# Antibody mutations at the surface of a phosphopantetheinyl transferase

The target is a 4'-phosphopantetheinyl transferase family protein from Hyphomicrobiales.

Target sequence: MSRADRAPLWPFGVVGSISHSLSECGAVAGRSSSVLALGLDIEDDEPLGADLLPIICTPTEMERSGSSSRFGPKLIFVIKEAVYKSSAPSTGAFLDFQDVCVRTNDESGSFEAEIGNSEKPMSFGSRTINGIYLPFAGGIIALAARFR

Starting Fv, with heavy chain (HC) and light chain (LC) each numbered sequentially: VH: DVQLQESGPSLVKPSQTLSLTCSVTGDSVSIFPQSWIRKFPGNRLEYMGYVDHDGDTNYNPSLKSRISITRDTSKNQYYLDLNSVTTEDTATYYCANRGQRYWGQGTLVTVSA VL: DIVLTQSPATLSVTPGNSVSLSCRASQSVDDFLHWYQQKSHESPRLLIKASDELLSGIPSRFSGSGSGTDFTLSINSVETEDFGMYFCQQLFEDSATFGGGTKLEIK

In silico complex, binder last:
Amino acid sequence: MSRADRAPLWPFGVVGSISHSLSECGAVAGRSSSVLALGLDIEDDEPLGADLLPIICTPTEMERSGSSSRFGPKLIFVIKEAVYKSSAPSTGAFLDFQDVCVRTNDESGSFEAEIGNSEKPMSFGSRTINGIYLPFAGGIIALAARFR
Amino acid sequence: DVQLQESGPSLVKPSQTLSLTCSVTGDSVSIFPQSWIRKFPGNRLEYMGYVDHDGDTNYNPSLKSRISITRDTSKNQYYLDLNSVTTEDTATYYCANRGQRYWGQGTLVTVSA
Amino acid sequence: DIVLTQSPATLSVTPGNSVSLSCRASQSVDDFLHWYQQKSHESPRLLIKASDELLSGIPSRFSGSGSGTDFTLSINSVETEDFGMYFCQQLFEDSATFGGGTKLEIK
């Protein structure tokens, strides 16, 4: 059964996220009493096409990626997809890549994502979403979490 | 430039499956969610659902039993299947992406005996 | 489902005057509300996302405001090209419902 035909059903009191690449799949869950939403993304480590860089990455992110990260813009993509999935209910489908600015700490494998215009109040909780990422053989995984 | 184009039959008989294709140029269907919206006679719009970058779907609950949205990333296309149609499914069908920033031109589908 | 009630259903205006279009939600949608314009024989056009974020390429005479249940689209100094249908859409829940629309027509 294709997951494309069904939304996942979570038990009462649980929030979660599922993701897969061509070779890997994963799931994460948390208690809804502590966690507002989760976003999990798993992707292969194939570099982004050059024409996608200015679509996916902000100018600030492209500057940082060119100087520090071994995964560069692909990591930014994976993180932003995890951030989108942590946006609930349909909000993530309507965020633009340019509305999110990601900072990573390669030593800790953590990230911080800022959403929206810095002068505009956020209507859906924090304007900052935190998470972790982990490279693995052939891919990258990112997990975004929004806490109550 | 992002462009979307709907294609498929303009006439479908009741109880059949309505099947439409959206062809996308200037954007990849593996990046942003891809959605379907329809407009009924009388100017009423209905959001039908989307398929995301992982191939996962989210549907309007009113259609969940009859709808399927799928994609083919190698063709840069995505699809709508709506089962068991009635004359009340007569509408102009639009595909859209990037949070409905870009829309196709729409295709009128008439459900009639 | 969250119901969006748009008022008025029809708004007649002389070009050069300003107007406000109302969208009221049956429950809070925070700021997850988009505004669209649809002219005759055209596809809908996204004008404003997230209540008040004007899209690139949309004239600055358009603005949006509101949060929770009450939202407003304002058009300052209406031009002849602005006549048509205007729809709001909530993106808070999976139904992602549209309002019934407001027709903006020449007086």

Every structure and binding effect described here is a computational prediction, not a measurement.

## The light chain loops and their heavy chain neighbours

Problem, step 1: What does LC Phe32Arg do in CDR-L1?

Solution: Predicted binding holds level, so the starting design remains the incumbent. Packing against target Thr91 and Phe124 gives way to a positive charge near target Arg146, at no evident cost.

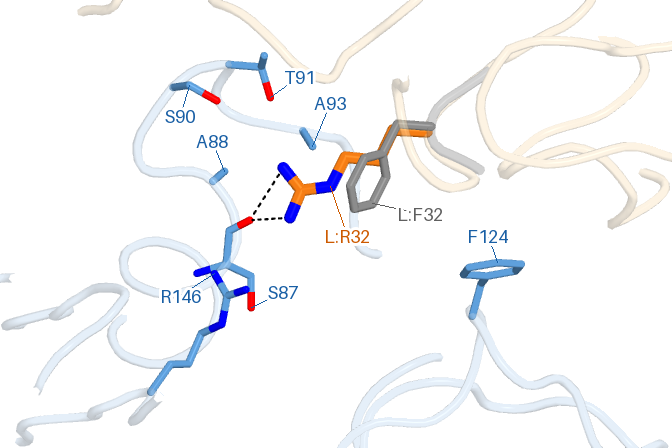
LC Phe32Arg, old side chain gray and new orange, with target residues including Thr91, Phe124 and Arg146 in blue. Dashes in these pictures mark polar contacts in a single prediction; only those that persist from model to model count as bonds in the text.

Problem, step 2: How does HC Pro33Asp fare with LC Asp31Ser and Leu91Phe?

Solution: The modelled interface is no better or worse, and the incumbent stays. In a shifted pose, LC Phe91 reaches target Ala93 as well as Phe94. However, LC Ser31 loses a hydrogen bond to target Ser123, and HC Asp33 approaches the like-charged target Glu81.

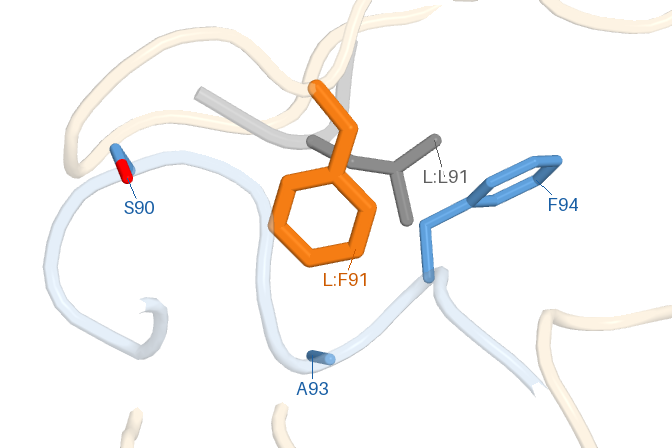
LC Leu91Phe beside target Ser90, Ala93 and Phe94.

Problem, step 3: What follows from HC Ile31Val with LC Lys49Asn and Asp94Trp?

Solution: The trio is predicted to diminish binding and is dropped. In the incumbent, HC Ile31 nestles against target Leu52, Phe77 and Phe97, LC Lys49 pairs with target Asp99, and LC Asp94 grazes the surface. The variant cannot be placed reliably, and no single mutation can be blamed.

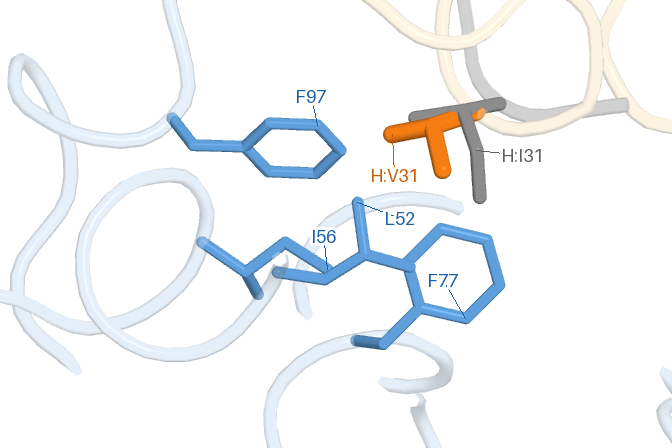
HC Ile31Val with target Leu52, Ile56, Phe77 and Phe97.

Problem, step 4: What about HC Ser30Val in CDR-H1, plus Thr57Val and Tyr59Gly in CDR-H2?

Solution: Expected binding is similar, and none is kept. Before and after, these positions at most brush the target's N-terminal loop. The pose shifts and HC Arg98 gains a salt bridge to target Glu81, without net benefit.

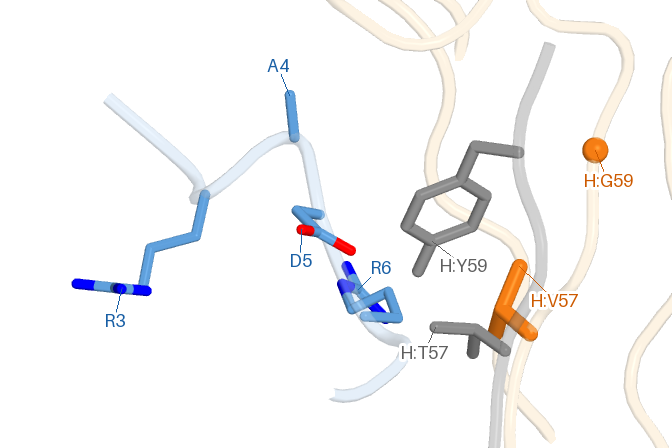
HC Thr57Val and Tyr59Gly near target Arg3 through Arg6.

## Around the target's Phe94

Problem, step 5: Does HC Gln100Pro in CDR-H3 matter?

Solution: The modelled interface holds steady, as does the incumbent. Proline gives up glutamine's contact with target Phe94, which suggests that this contact is dispensable.

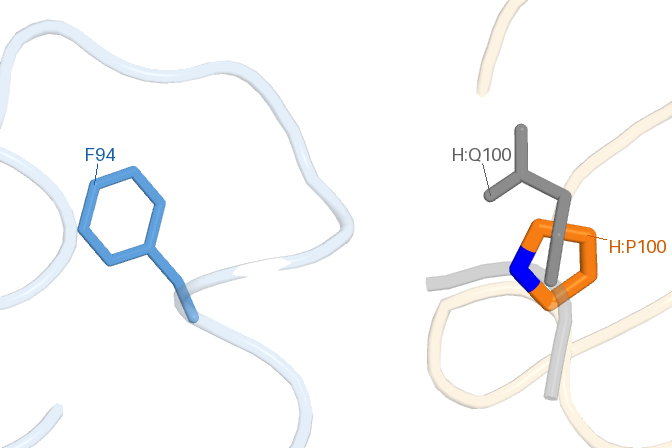
HC Gln100Pro beside target Phe94.

Problem, step 6: How does HC Pro33His fare with LC Lys49Arg and Leu91Ile?

Solution: The combination is predicted to boost binding and becomes the incumbent. HC His33 retains contact with target Ala93 and hydrogen-bonds to the Gly92 and Ala93 backbone, which proline's side chain cannot do. Framework LC Arg49 adds packing to the salt bridge with target Asp99. LC Ile91 stays against target Phe94 while its backbone bonds to Ser90 and Thr91.

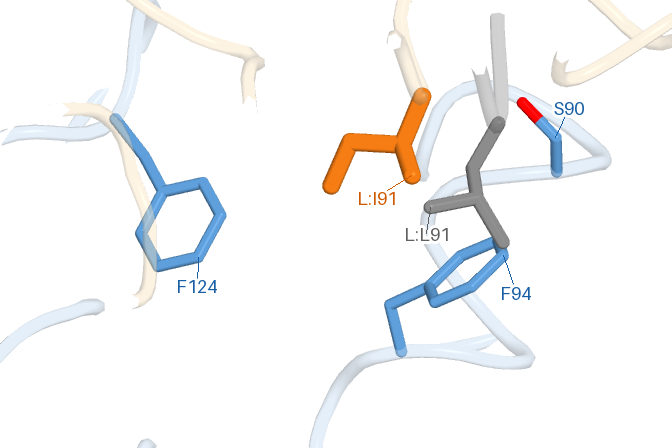
LC Leu91Ile with target Ser90, Phe94 and Phe124.

## The CDR-H1 and CDR-H2 contacts

Problem, step 7: What does HC Ile31Arg do?

Solution: The modelled interface deteriorates sharply, so isoleucine stays. No dependable pose emerges. The hydrophobic patch of target Leu52, Phe77 and Phe97 probably suits isoleucine much better than a charged side chain.

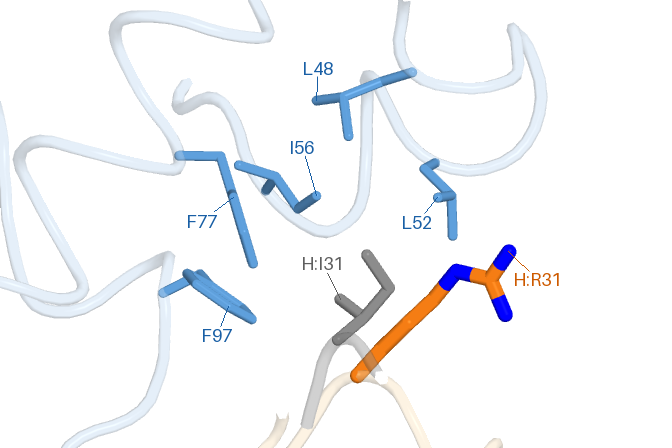
HC Ile31Arg among target Leu52, Phe77 and Phe97.

Problem, step 8: What comes of HC Asp54Phe in CDR-H2?

Solution: It is predicted to diminish binding greatly and is discarded. Aspartate hydrogen-bonds to target Ser19 and pairs with Lys85. The variant has no trustworthy pose, plausibly because a bulky nonpolar ring can do neither.

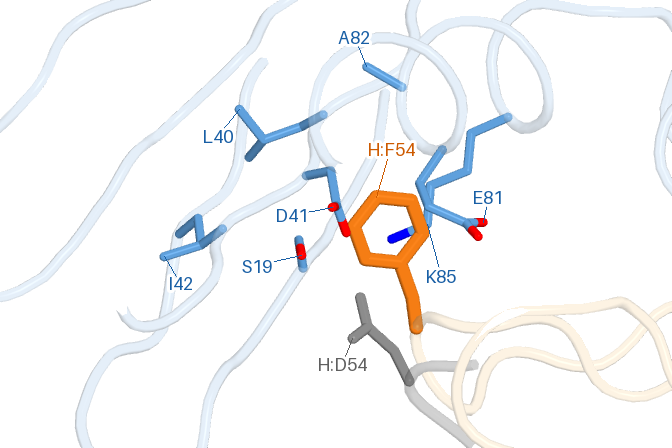
HC Asp54Phe, laid onto the earlier design's pose, near target Ser19, Asp41 and Lys85.

Problem, step 9: What happens on reverting with HC His33Pro?

Solution: The modelled interface deteriorates, and histidine is retained. Proline still touches target Ala93 but forfeits the backbone hydrogen bonds to Gly92 and Ala93. This isolates HC His33 as a contributor to the gain in step 6.

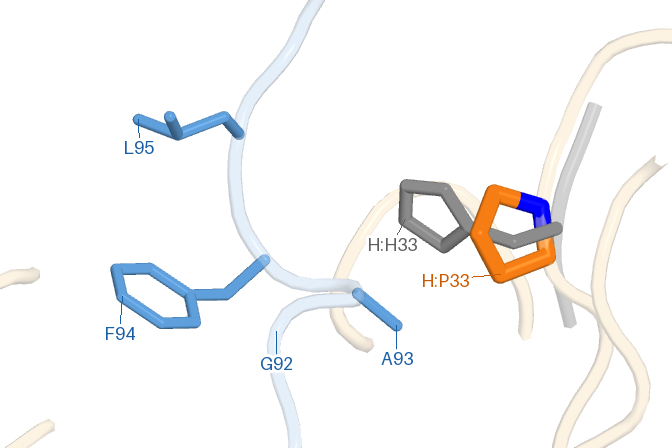
HC His33Pro beside target Gly92 through Leu95.

Problem, step 10: How does HC Tyr50Arg in CDR-H2 turn out?

Solution: This mutation is predicted to diminish binding, so tyrosine remains. Arginine preserves packing with target Ala93 but loses the hydrogen bond to the Pro89 backbone, and HC His33 releases target Gly92. Those losses may explain the decline.

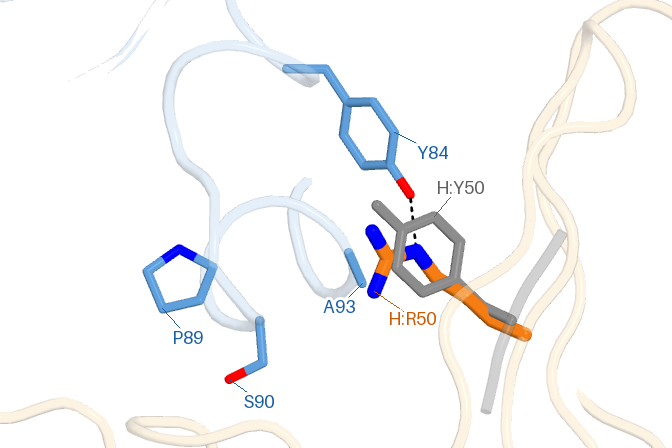
HC Tyr50Arg with target Tyr84, Pro89, Ser90 and Ala93.

Problem, step 11: And HC His53Lys, in the same loop?

Solution: Computed binding hardly moves, leaving the incumbent in place. Histidine's hydrogen bonds to target Asp41, Glu43 and Glu81 give way to salt bridges with the first two, while packing persists. This acidic cluster seems to accept either partner.

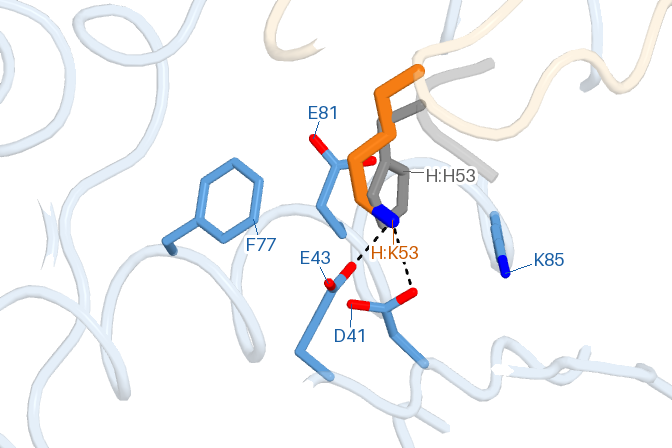
HC His53Lys among target Asp41, Glu43, Phe77 and Glu81.

Problem, step 12: What results from pairing HC Asp54Glu with LC Phe32Arg?

Solution: The modelled interface improves, and both are carried forward. The longer HC Glu54 keeps its links to target Ser19 and Lys85, adding packing against Ser19 and a hydrogen bond to the His20 backbone. LC Arg32 sits near target Arg146, replacing a ring that by now lacks steady contact. Step 1 hints that glutamate matters more, though the background there differs.

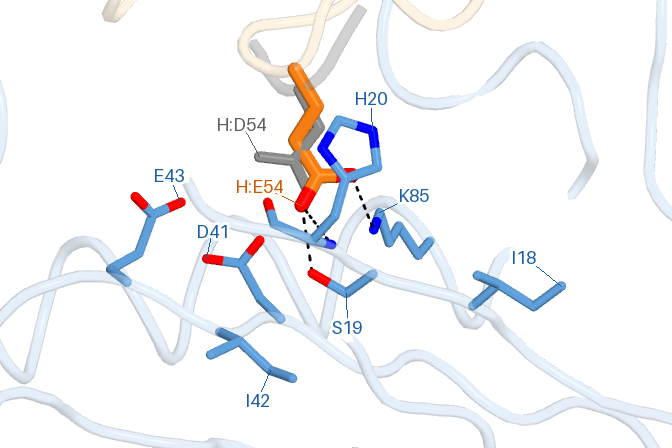
HC Asp54Glu with target Ser19, His20 and Lys85.

## Along the target's Pro89 to Phe94 stretch

Problem, step 13: What do HC Tyr59Arg and the CDR-L3 mutations LC Ile91Gly and Phe92His do together?

Solution: They are predicted to diminish binding severely and are rejected. The pose shifts, and although HC Arg59 gains a salt bridge to target Asp5, both LC position 91 and HC Tyr47 lose contact with target Phe94. LC position 92 stays marginal. Loosening the hold on that ring is a plausible cause, but it is not isolated.

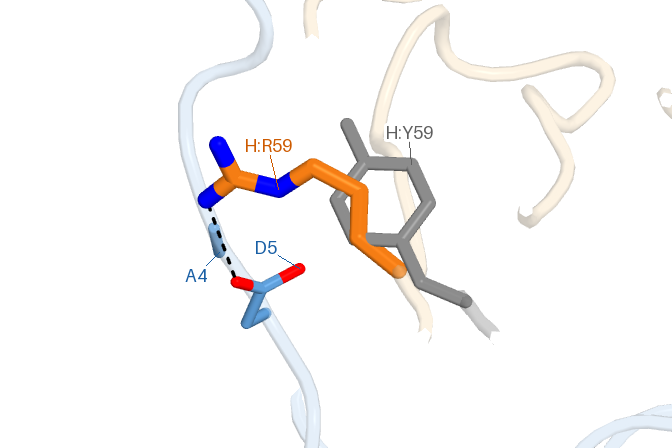
HC Tyr59Arg beside target Ala4 and Asp5.

Problem, step 14: How does HC Tyr50Arg behave alongside LC Glu53Thr and Glu93Arg?

Solution: The modelled interface deteriorates greatly, and the incumbent stands. HC Arg50 bonds to the target's Thr91 backbone but gives up packing with Ser90 and Ala93. LC Thr53 loses glutamate's salt bridge to target Arg127, while LC position 93 still only skims the surface. HC Arg101 also parts from target Asp99, so several losses may add up.

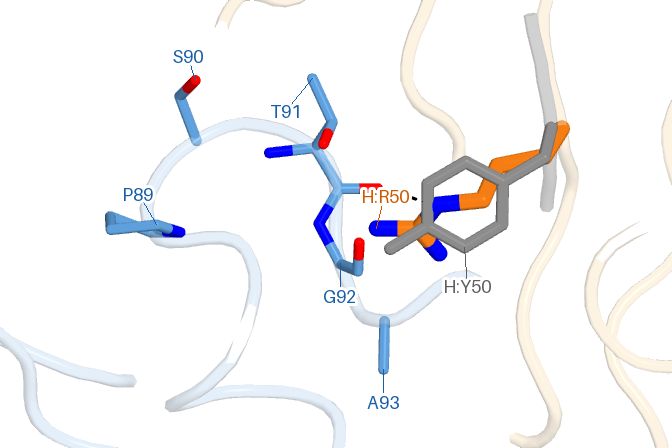
HC Tyr50Arg along target Pro89 through Ala93.

## Near the target's Ile55, Glu81 and Tyr84

Problem, step 15: What is the effect of HC Phe32Gly in CDR-H1?

Solution: Glycine is predicted to boost binding and joins the incumbent. Ring contacts with target Ile55 and Phe97 vanish, but the glycine backbone hydrogen-bonds to target Glu81. HC Ile31 now reaches target Ile56, and HC Arg98 meets target Ile55. Removing bulk may let the loop settle better, even though HC His33 loses hydrogen bonds.

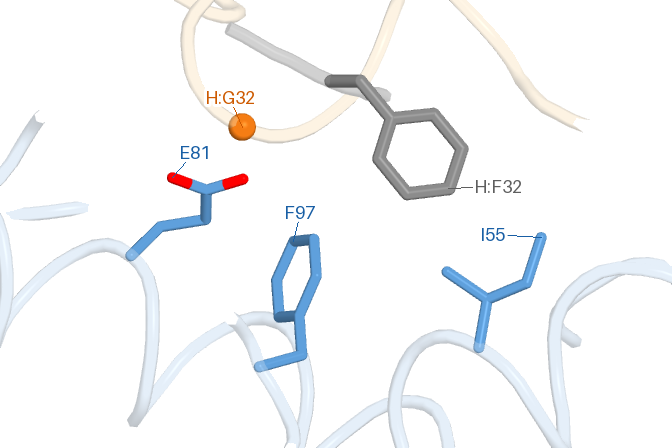
HC Phe32Gly with target Ile55, Glu81 and Phe97.

Problem, step 16: What follows from HC Asp56Pro in CDR-H2 with HC Arg98Lys in CDR-H3?

Solution: With this pair the modelled interface deteriorates steeply, and neither is kept. Proline removes a salt bridge to target Arg6. Lysine still pairs with target Asp96 but misses Ile55, and the bond from HC Gly32 to target Glu81 disappears. Either mutation could be responsible.

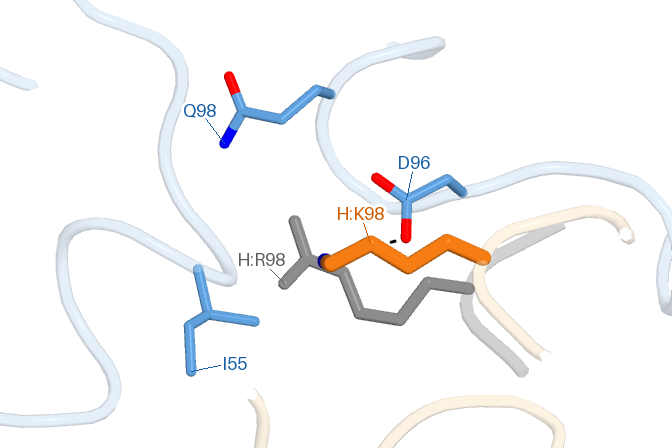
HC Arg98Lys near target Ile55, Asp96 and Gln98.

Problem, step 17: What does HC His33Tyr do?

Solution: Predicted binding is essentially unchanged, and histidine stays. Both rings rest against target Tyr84 and Ala93. Tyrosine also meets target Gly92, perhaps offsetting the lost hydrogen bond between HC Tyr50 and target Pro89.

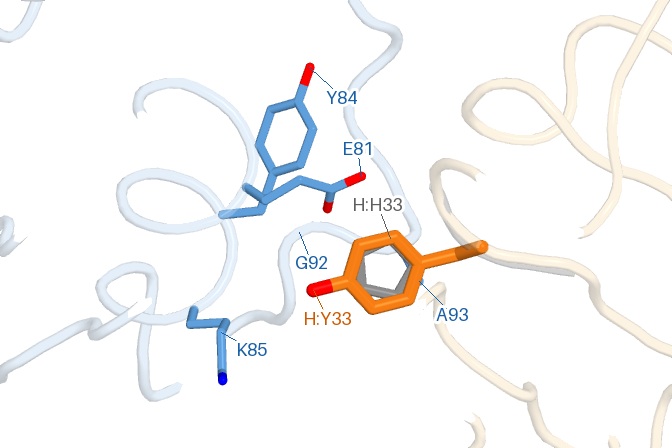
HC His33Tyr beside target Tyr84, Gly92 and Ala93.

## The whole interface

The best design comes from step 15 and is predicted to bind far better than the start. It carries HC Phe32Gly, Pro33His and Asp54Glu, with LC Phe32Arg, Lys49Arg and Leu91Ile.

Final sequence: VH: DVQLQESGPSLVKPSQTLSLTCSVTGDSVSIGHQSWIRKFPGNRLEYMGYVDHEGDTNYNPSLKSRISITRDTSKNQYYLDLNSVTTEDTATYYCANRGQRYWGQGTLVTVSA VL: DIVLTQSPATLSVTPGNSVSLSCRASQSVDDRLHWYQQKSHESPRLLIRASDELLSGIPSRFSGSGSGTDFTLSINSVETEDFGMYFCQQIFEDSATFGGGTKLEIK

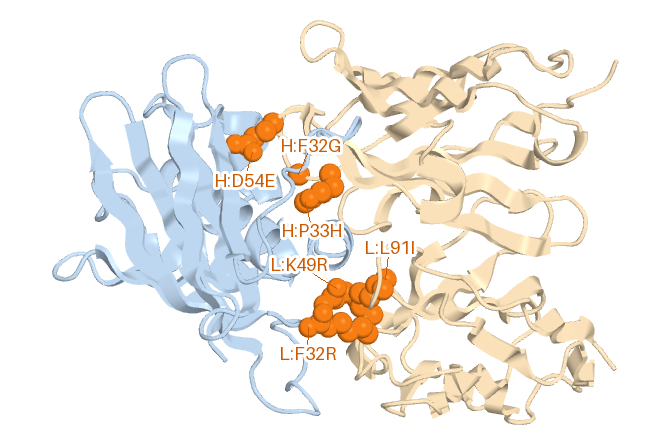
The final complex, target pale blue and binder pale orange, with side chains that differ from the start as orange spheres.

In CDR-H1, the predictions favor hydrophobic Ile31 against the target's Leu52, Ile56, Phe77 and Phe97. They prefer glycine at HC position 32, its backbone meeting target Glu81, and histidine or tyrosine at 33 against target Tyr84 and Ala93.

In CDR-H2, they favor Tyr50 beside target Pro89 and histidine or lysine at HC position 53 facing the acidic cluster. HC position 54 suits an acid, possibly glutamate best, reaching target Ser19 and Lys85.

Evidence from combined mutations also supports a hydrophobic side chain at LC position 91 against target Phe94, a positive one at LC position 49 near target Asp99, and retaining HC Asp56 and Arg98 opposite target Arg6 and Asp96.

The predictions discourage arginine at HC positions 31 and 50, phenylalanine at 54 and a return to proline at 33.